Design notes on a minibinder for the smtB homolog

The target is the smtB homolog, a transcriptional repressor from Bordetella.

Target sequence: MVENDIFKALADPTRRGIFERLAAGRMNASALREGLTISQSAMSQHLAVLRQAGLVREERQGRYVNYEVDPRGLFVMARWLAKYRAYWPERIDALKTLLKDMDP
Starting binder sequence: DDSEESEESKEILSLLKFMARQLKEHGGDPRAKEIGDLLEDMVEKGDPKDVEYMLKVLIEVLD

The predicted pose of the binder on its target:
Amino acid sequence: MVENDIFKALADPTRRGIFERLAAGRMNASALREGLTISQSAMSQHLAVLRQAGLVREERQGRYVNYEVDPRGLFVMARWLAKYRAYWPERIDALKTLLKDMDP
Amino acid sequence: DDSEESEESKEILSLLKFMARQLKEHGGDPRAKEIGDLLEDMVEKGDPKDVEYMLKVLIEVLD
Repeated sequence: MVENDIFKALADPTRRGIFERLAAGRMNASALREGLTISQSAMSQHLAVLRQAGLVREERQGRYVNYEVDPRGLFVMARWLAKYRAYWPERIDALKTLLKDMDP
Repeated sequence: DDSEESEESKEILSLLKFMARQLKEHGGDPRAKEIGDLLEDMVEKGDPKDVEYMLKVLIEVLD
């Protein structure tokens, strides 16, 4: 469920662009809109989707809200992708071994 | 060469390439970075038929 939300959140190219900018550094919504041709309300919706999927987190600093990548979302994504190894091409056995080491 | 699945495969491939890059560059956990490296290598340098098979499976799982 959470992993599926991650894929759905990143299926939108605009949301991928937003995520990539946040991966380079935390930013507020106004700064994120610089270079994107979207409205304030569209940006708010994109950020809400990314936050609900666990891919970004917000931090309130006074009256400003900054956003940043949540590394735990990326870790969950990586574990999910490799969990379905029976569906992966044969040459990904190395990924399977890595996930074994990550599994408690 | 399925045109219908080719369009969905292109979208999922683009998503996988993006995810691999994010895991490689910003994963935080060393194991997540290694998964990102392997995924990126497979998607960009792997046999296109193997990559397409994986994408078709992922599309089914995501539904």

Every structure here is a computer model, and every binding outcome is a prediction scored from those modelled interfaces, not a measurement.

The short version for L15->Q + L38->M + M54->S: likely worse binding. The running best remains the starting binder. There, L15 on helix 1 rests against the target's F7 and L10, L38 on helix 2 meets L95, and M54 on helix 3 covers W88 and P89. The variant's model is too uncertain to read new contacts. A plausible reason is that Q15 and S54 put polar groups where the target offers mostly greasy surface, but the three mutations aren't separated.

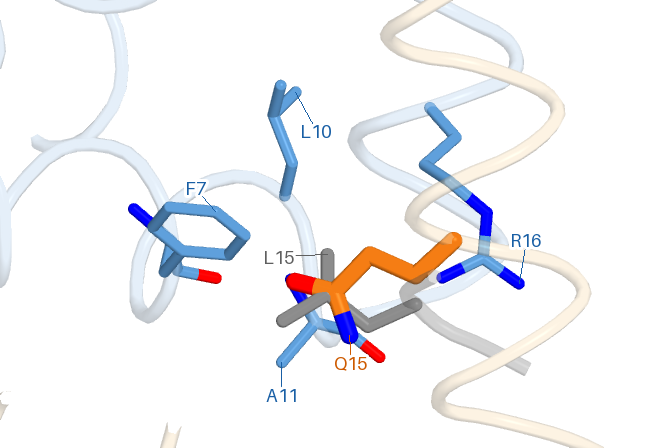
Close-up of L15->Q, with the old side chain gray, the new one orange, and the target's F7, L10, A11 and R16 blue. Throughout, dashed lines are the polar contacts of just the one model drawn; the text follows the consensus of the predictions, so the two can differ.

The binder is changed by F18->D + Q22->V + L39->F. What follows for predicted binding is impairment, and the running best stays as it was. F18 on helix 1 sits among the target's L10, R16, F19 and E20. Q22, one turn further along, touches F19, and L39 on helix 2 touches W88. The new contacts can't be read reliably. D18 probably suits this spot poorly, since it swaps a large aromatic ring for a negative charge beside L10, F19 and the like-charged E20. The shares of V22 and F39 stay unknown.

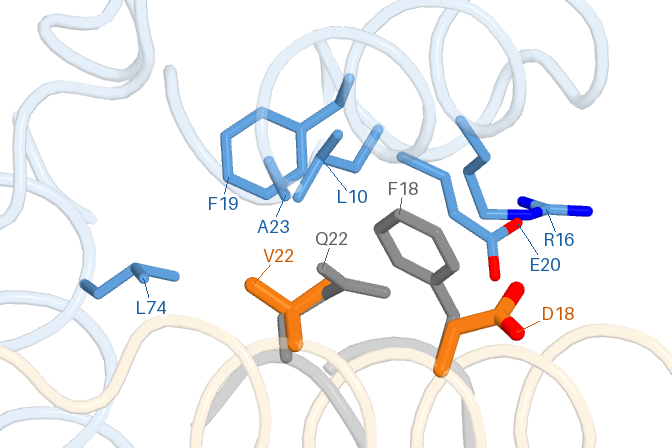
Close-up of F18->D and Q22->V, laid onto the earlier design's pose, with the target's L10, R16, F19, E20, A23 and L74.

Q22->M binding outlook: likely positive. This variant becomes the running best. Q22 on helix 1 lies against the target's F19; M22 keeps that contact and adds one with E20. The mutation stands alone, so the predicted gain belongs to it. The likely reason is that methionine's flexible, nonpolar chain suits the face of F19 better than glutamine's polar end.

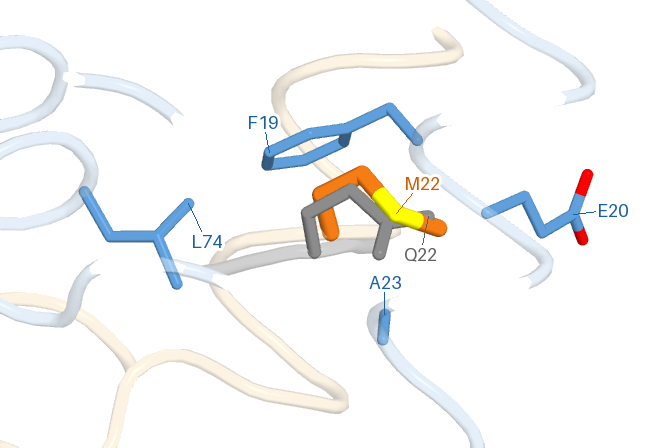
Close-up of Q22->M, with the target's F19, E20, A23 and L74.

With R31->E + I35->V + L38->D, the binder is predicted to hold the target more firmly, and the variant is carried forward. All three positions are on helix 2. R31 had touched the target's L98, D101 and M102 and hydrogen-bonded to the backbone of D101; E31 makes no lasting contact. V35 gives up A78, L98 and M102 for L81. D38 leaves A94 and L95, lies against W88 and forms a salt bridge with R85. That pairing of opposite charges may outweigh the contacts lost, though the mutations came together.

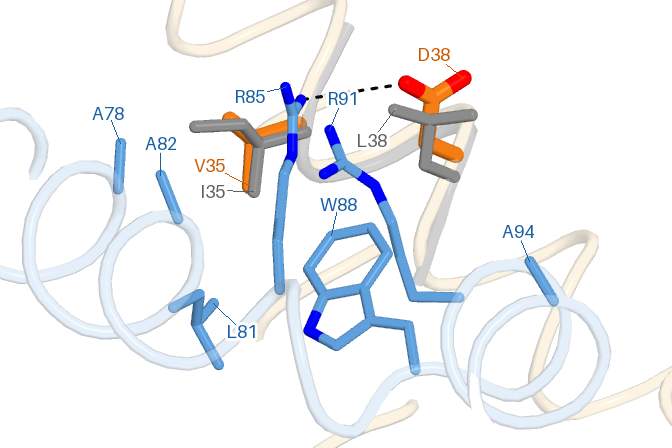
Close-up of I35->V and L38->D, with the target's A78, L81, A82, R85, W88, R91 and A94.

The outcome of M19->L + H26->K + V57->N for predicted engagement of the target is a large loss. The running best is kept. On helix 1, M19 touches the target's F7, M77 and L81, while H26 rests on A23 and hydrogen-bonds to its backbone. On helix 3, V57 touches Y87. None of the replacements has a contact pattern that can be trusted. N57 brings a polar group to an aromatic neighbor, which may hurt, but nothing here divides the loss among the three.

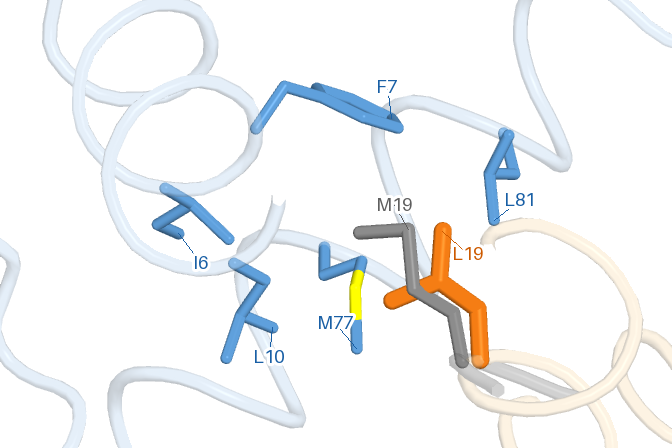
Close-up of M19->L, with the target's I6, F7, L10, M77 and L81.

The short version for R21->Y + D38->V + Y53->E: likely worse binding. The running best doesn't change. R21 on helix 1 has a salt bridge with the target's E20; Y21 still touches E20 but has no charge to offer. D38 loses its salt bridge with R85 and its contact with W88, and V38 only grazes P89. On helix 3, Y53 had covered Y87 and I92, whereas E53 holds nothing steadily. H26's hydrogen bond to the backbone of A23 goes too, as does L39's contact with L81. Losing two salt bridges is a likely part of the cost.

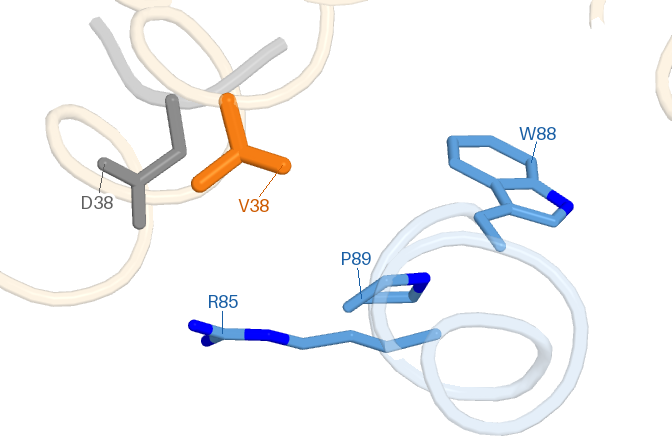
Close-up of D38->V, with the target's R85, W88 and P89.

The binder is changed by L39->R + V61->L + L62->V. What follows for predicted binding is severe impairment, so the running best stands. L39 on helix 2 sits against the target's L81 and W88. Near the end of helix 3, V61 touches Y84 and L62 touches F7. The altered contacts can't be read with confidence. R39 places a positive charge beside nonpolar L81, a likely problem, but the test doesn't show how much L61 or V62 adds to it.

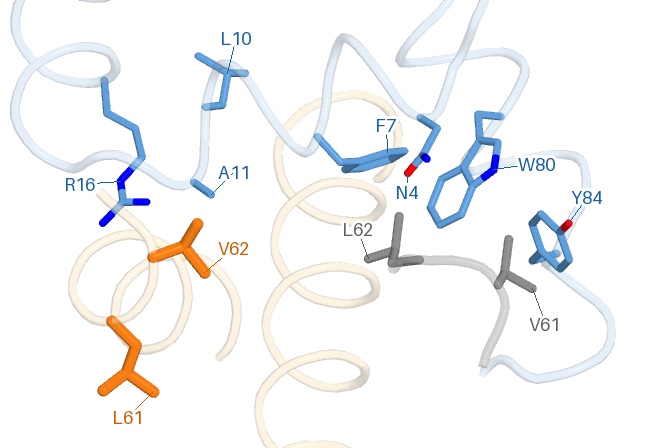
Close-up of V61->L and L62->V, laid onto the earlier design's pose, with the target's N4, F7, L10, A11, R16, W80 and Y84.

F18->M + M42->I + D50->Y binding outlook: likely strongly negative. The running best is retained. F18 on helix 1 fills the space among the target's L10, R16, F19 and E20. M42 on helix 2 touches W88 and P89. D50 on helix 3 meets P89 but lies near D93, which carries the same charge. The model doesn't settle where the new side chains go. M18 is nonpolar but lacks the aromatic ring, which may matter next to F19. Removing the D50 charge doesn't rescue the combination.

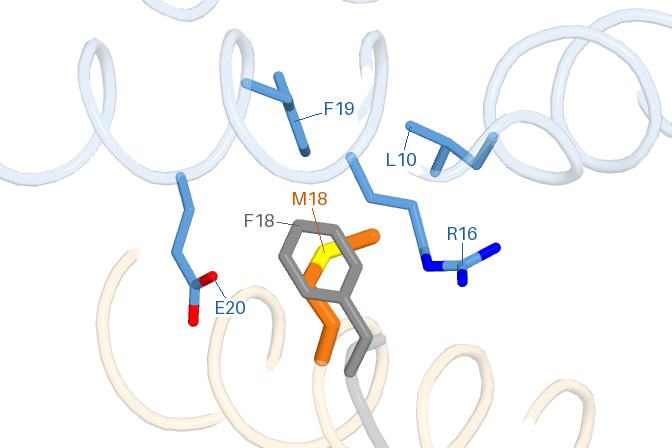
Close-up of F18->M, with the target's L10, R16, F19 and E20.

With S14->E + Y53->F, the binder is predicted to hold the target more firmly. This variant is the new running best. Position 14 on helix 1 makes only a marginal contact with the target's R16, before and after. On helix 3, Y53 touches Y87 and I92, while F53 reaches Y84, Y87, W88 and P89. Elsewhere D38 gains a salt bridge with R91, and D47 comes against E90. Phenylalanine keeps the ring and drops the polar hydroxyl, which probably suits this aromatic patch, although E14 changed at the same time.

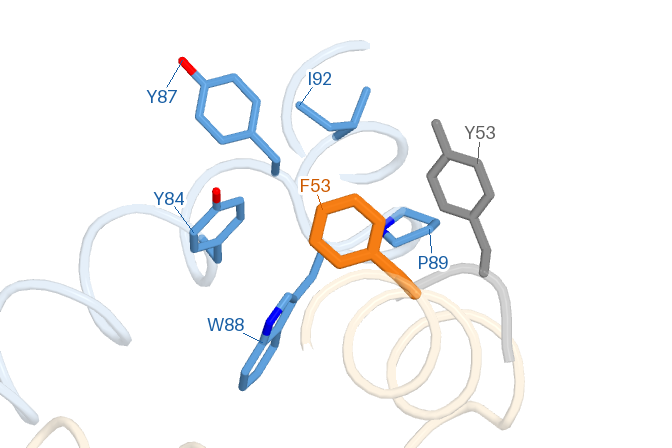
Close-up of Y53->F, with the target's Y84, Y87, W88, P89 and I92.

The outcome of M19->T + D41->I + V61->L for predicted engagement of the target is an improvement, and the variant is carried forward. T19 on helix 1 keeps the target's F7 and M77 but not L81. Position 41 on helix 2 has no steady contact either way. On helix 3, V61 touches N4, F7 and W80; L61 adds E3, and its backbone hydrogen-bonds to N4. L15 regains F7 and E34 forms a salt bridge with R85, while D38 loses R91, D47 loses E90 and K49 loses P89. The longer leucine may fill its site better, but the gain is shared by three mutations.

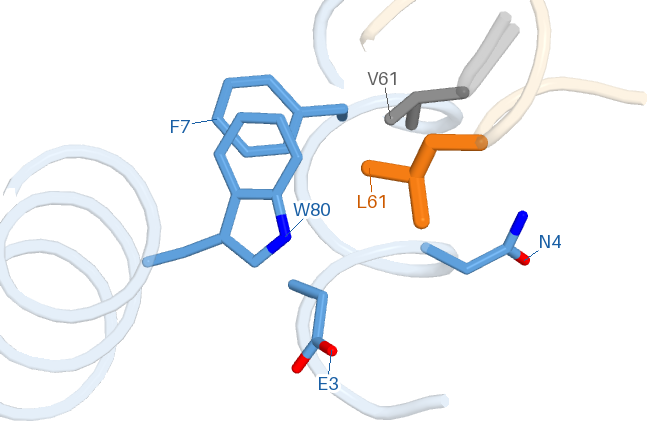
Close-up of V61->L, with the target's E3, N4, F7 and W80.

The short version for M22->F + L39->Q + F53->M: likely much worse binding. The running best is unchanged. M22 on helix 1 touches the target's F19 and E20, L39 on helix 2 touches L81 and W88, and F53 on helix 3 touches Y84 and Y87. The replacement contacts are too uncertain to describe. Q39 sets a polar group against a largely nonpolar site, and this may contribute. The separate effects of F22 and M53 can't be told.

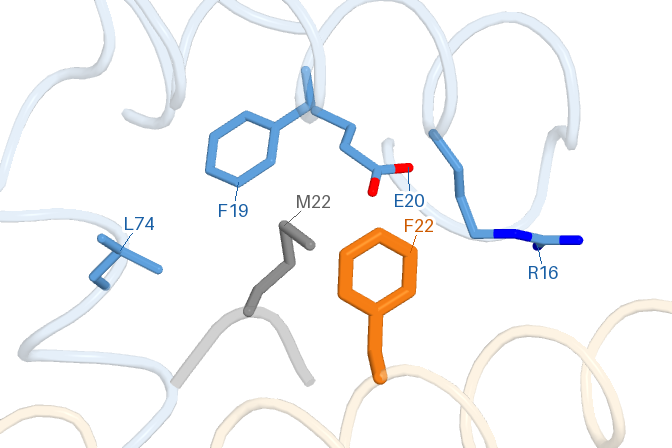
Close-up of M22->F, laid onto the earlier design's pose, with the target's R16, F19, E20 and L74.

The binder is changed by L15->I + F53->L + L62->P. What follows for predicted binding is severe impairment, and the running best stays. I15 on helix 1 keeps all of L15's contacts: the target's F7, L10 and A11. On helix 3, L53 loses Y84 and Y87, and P62 loses F7 and K8. T19 also drops F7, L23 drops M77, and V57 trades W80 for Y87. Proline commonly disturbs a helix, so P62 is one plausible culprit, alongside the missing ring at 53.

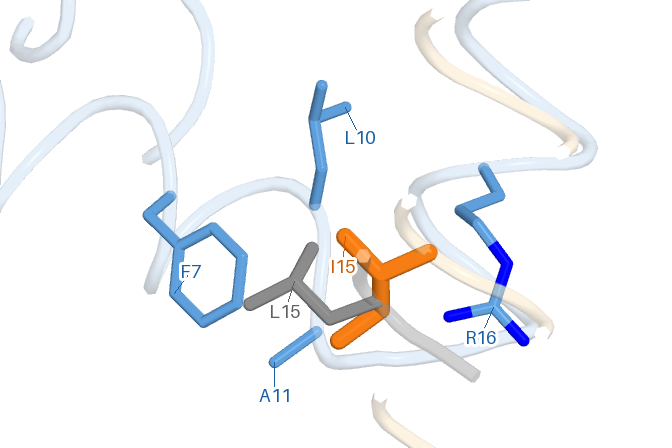
Close-up of L15->I, with the target's F7, L10, A11 and R16.

L15->E + V57->I + L58->E binding outlook: likely strongly negative. The running best is kept. L15 on helix 1 touches the target's F7, L10 and A11. On helix 3, V57 lies against W80 and Y84, and L58 against F7 and W80. No dependable contacts can be given for the new residues. Two negative charges now replace leucines that faced nonpolar and aromatic side chains, a likely reason for the loss; the part played by I57 is unclear.

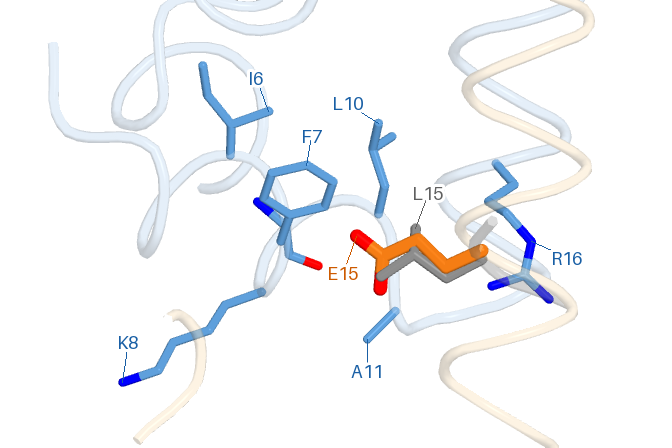
Close-up of L15->E, with the target's I6, F7, K8, L10, A11 and R16.

With A32->I + L58->F + L62->M, the binder is predicted to hold the target about as firmly as before. The variant isn't carried forward. I32 on helix 2 turns a marginal contact with the target's A78 into contacts with F75 and A78. On helix 3, F58 keeps F7 and W80 and adds L81, while M62 keeps F7 and K8. V35 gains A78, but L39 loses L81. All three replacements remain nonpolar, which may be why they're tolerated. The added contacts bring no predicted gain.

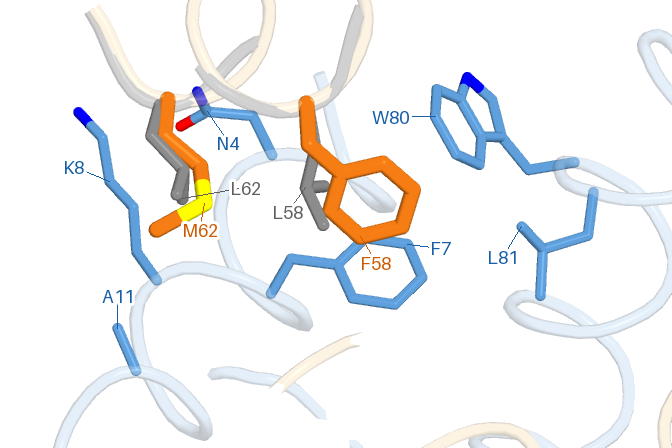
Close-up of L58->F and L62->M, with the target's N4, F7, K8, A11, W80 and L81.

The outcome of L15->D + L58->V + L61->A for predicted engagement of the target is a large loss. The running best holds. L15 touches the target's F7, L10 and A11, and L58 touches F7 and W80. L61 touches E3, N4, F7 and W80, with a backbone hydrogen bond to N4. The variant's own contacts can't be trusted. D15 puts a charge among nonpolar residues, while V58 and A61 are smaller than the leucines they replace. Any of these could weaken the fit, and the trial doesn't rank them.

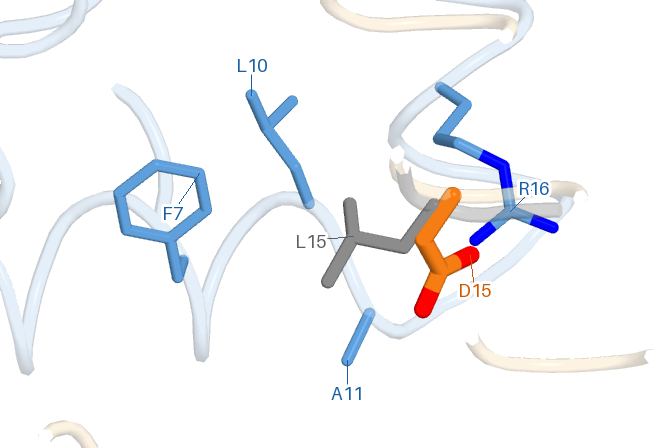
Close-up of L15->D, laid onto the earlier design's pose, with the target's F7, L10, A11 and R16.

The short version for L15->I + F53->E: likely much worse binding. The running best isn't replaced. I15 again keeps the target's F7, L10 and A11, but E53 loses F53's contacts with Y84 and Y87. T19 loses F7, L23 loses M77, and E34 loses its salt bridge with R85. New contacts appear from L16 to F7, V57 to Y87 and L61 to Y84. Trading an aromatic ring for a negative charge at 53 is the likelier problem, though I15 isn't cleared by this test.

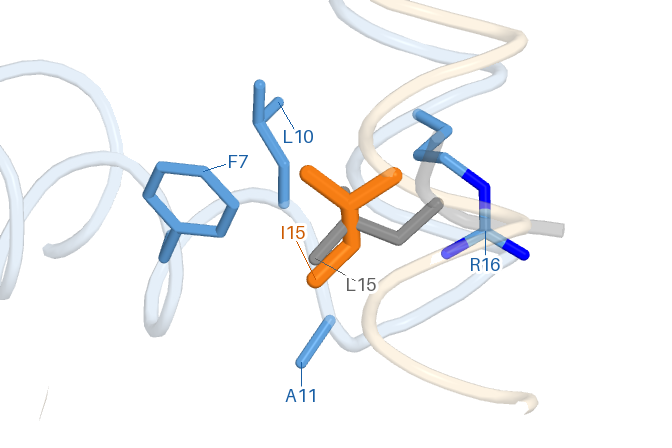
Close-up of L15->I, with the target's F7, L10, A11 and R16.

The binder is changed by H26->Y + V43->L + V51->I. What follows for predicted binding is enhancement, making this variant the running best. On helix 1, H26 touches the target's A23; Y26 touches both A23 and A24. Positions 43 on helix 2 and 51 on helix 3 make no steady contact before or after. Tyrosine's larger ring may cover the small alanines better, but the other two mutations could also help, perhaps within the binder itself.

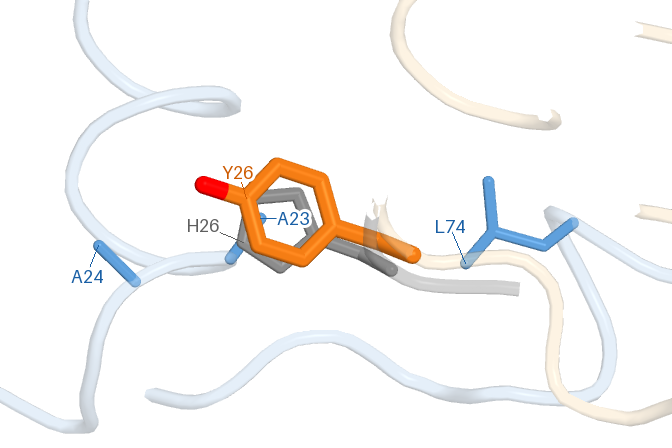
Close-up of H26->Y, with the target's A23, A24 and L74.

E5->D + G28->P + D63->Q binding outlook: likely positive. The variant becomes the running best. Position 5 on helix 1 stays clear of the target. In the loop between helices 1 and 2, G28 had no steady contact, while P28 meets the target's P71, L74 and F75, and neighboring D29 now touches F75. At the tail, Q63 comes only marginally near K8. Proline gives the loop a nonpolar surface that glycine lacks, a likely source of the gain, though not an isolated one.

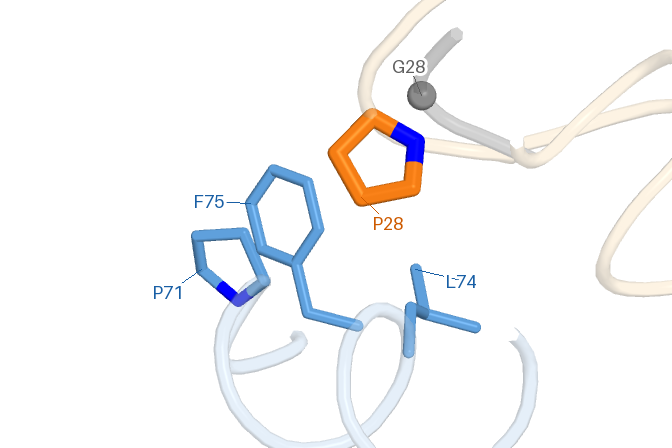
Close-up of G28->P, with the target's P71, L74 and F75.

With T19->I + D29->S + V57->A, the binder is predicted to hold the target just as firmly. The running best stays in place. I19 on helix 1 keeps the target's F7 and M77, S29 in the loop keeps F75, and A57 on helix 3 keeps W80 and Y84. Nearby, L15 loses F7 and L23 loses M77. The direct contacts survive all three mutations, which fits the flat outcome.

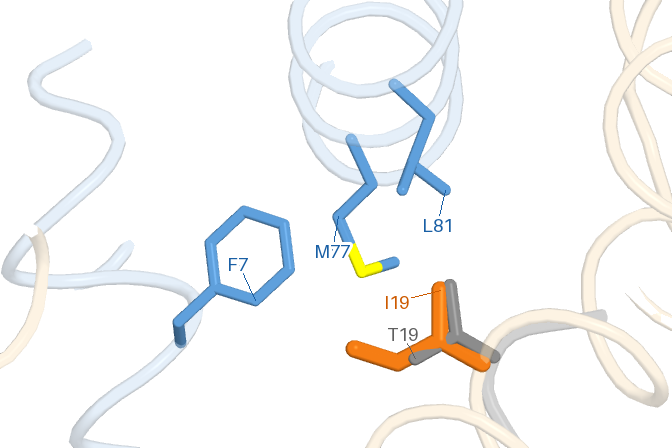
Close-up of T19->I, with the target's F7, M77 and L81.

The overall best is the variant that brought in E5->D + G28->P + D63->Q on top of the earlier accepted mutations. It is predicted to bind far better than the starting binder.

Final binder sequence: DDSEDSEESKEILELLKFTARMLKEYGPDPEAKEVGDDLEIMLEKGDPKDIEFMLKVLIELLQ

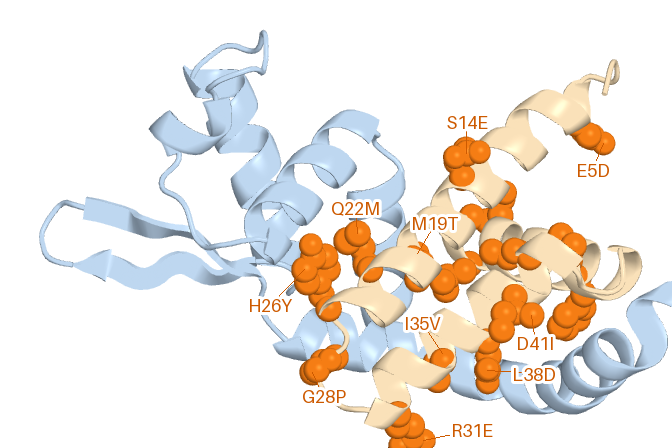
The whole final complex, with the target pale blue, the binder pale orange, and the side chains that differ from the start shown as orange spheres.

What the predictions favor for this target is a broad nonpolar face with a few well-placed charges. On helix 1, L15 and F18 meet the target's F7, L10 and F19. Polar or charged replacements at 15, and D or M at 18, appear only in losing combinations. I15 keeps the contacts but remains unproven. M22 is the clearest lesson, because its gain over Q22 was tested alone. Position 19 is more forgiving: T and I both serve. Y26 and P28 extend the nonpolar cover over A23, A24, P71, L74 and F75, with their gains shared among mutations.

On helix 2, L39 belongs against L81 and W88; F, R and Q there all accompany losses. D38 is favored for its salt bridge with R85, and E34 can pair with the same arginine. R21 does a similar job with E20 from helix 1.

On helix 3, position 53 favors an aromatic ring, with F preferred over Y in a paired test, while M, L and E all sit in losing variants. L58 and L61 suit the pocket around F7 and W80. F58 and M62 look tolerable together, but E58 and P62 are poor bets. Above all, avoid placing polar or charged groups against the nonpolar surface without a partner, and don't assume that more contacts mean a better binder.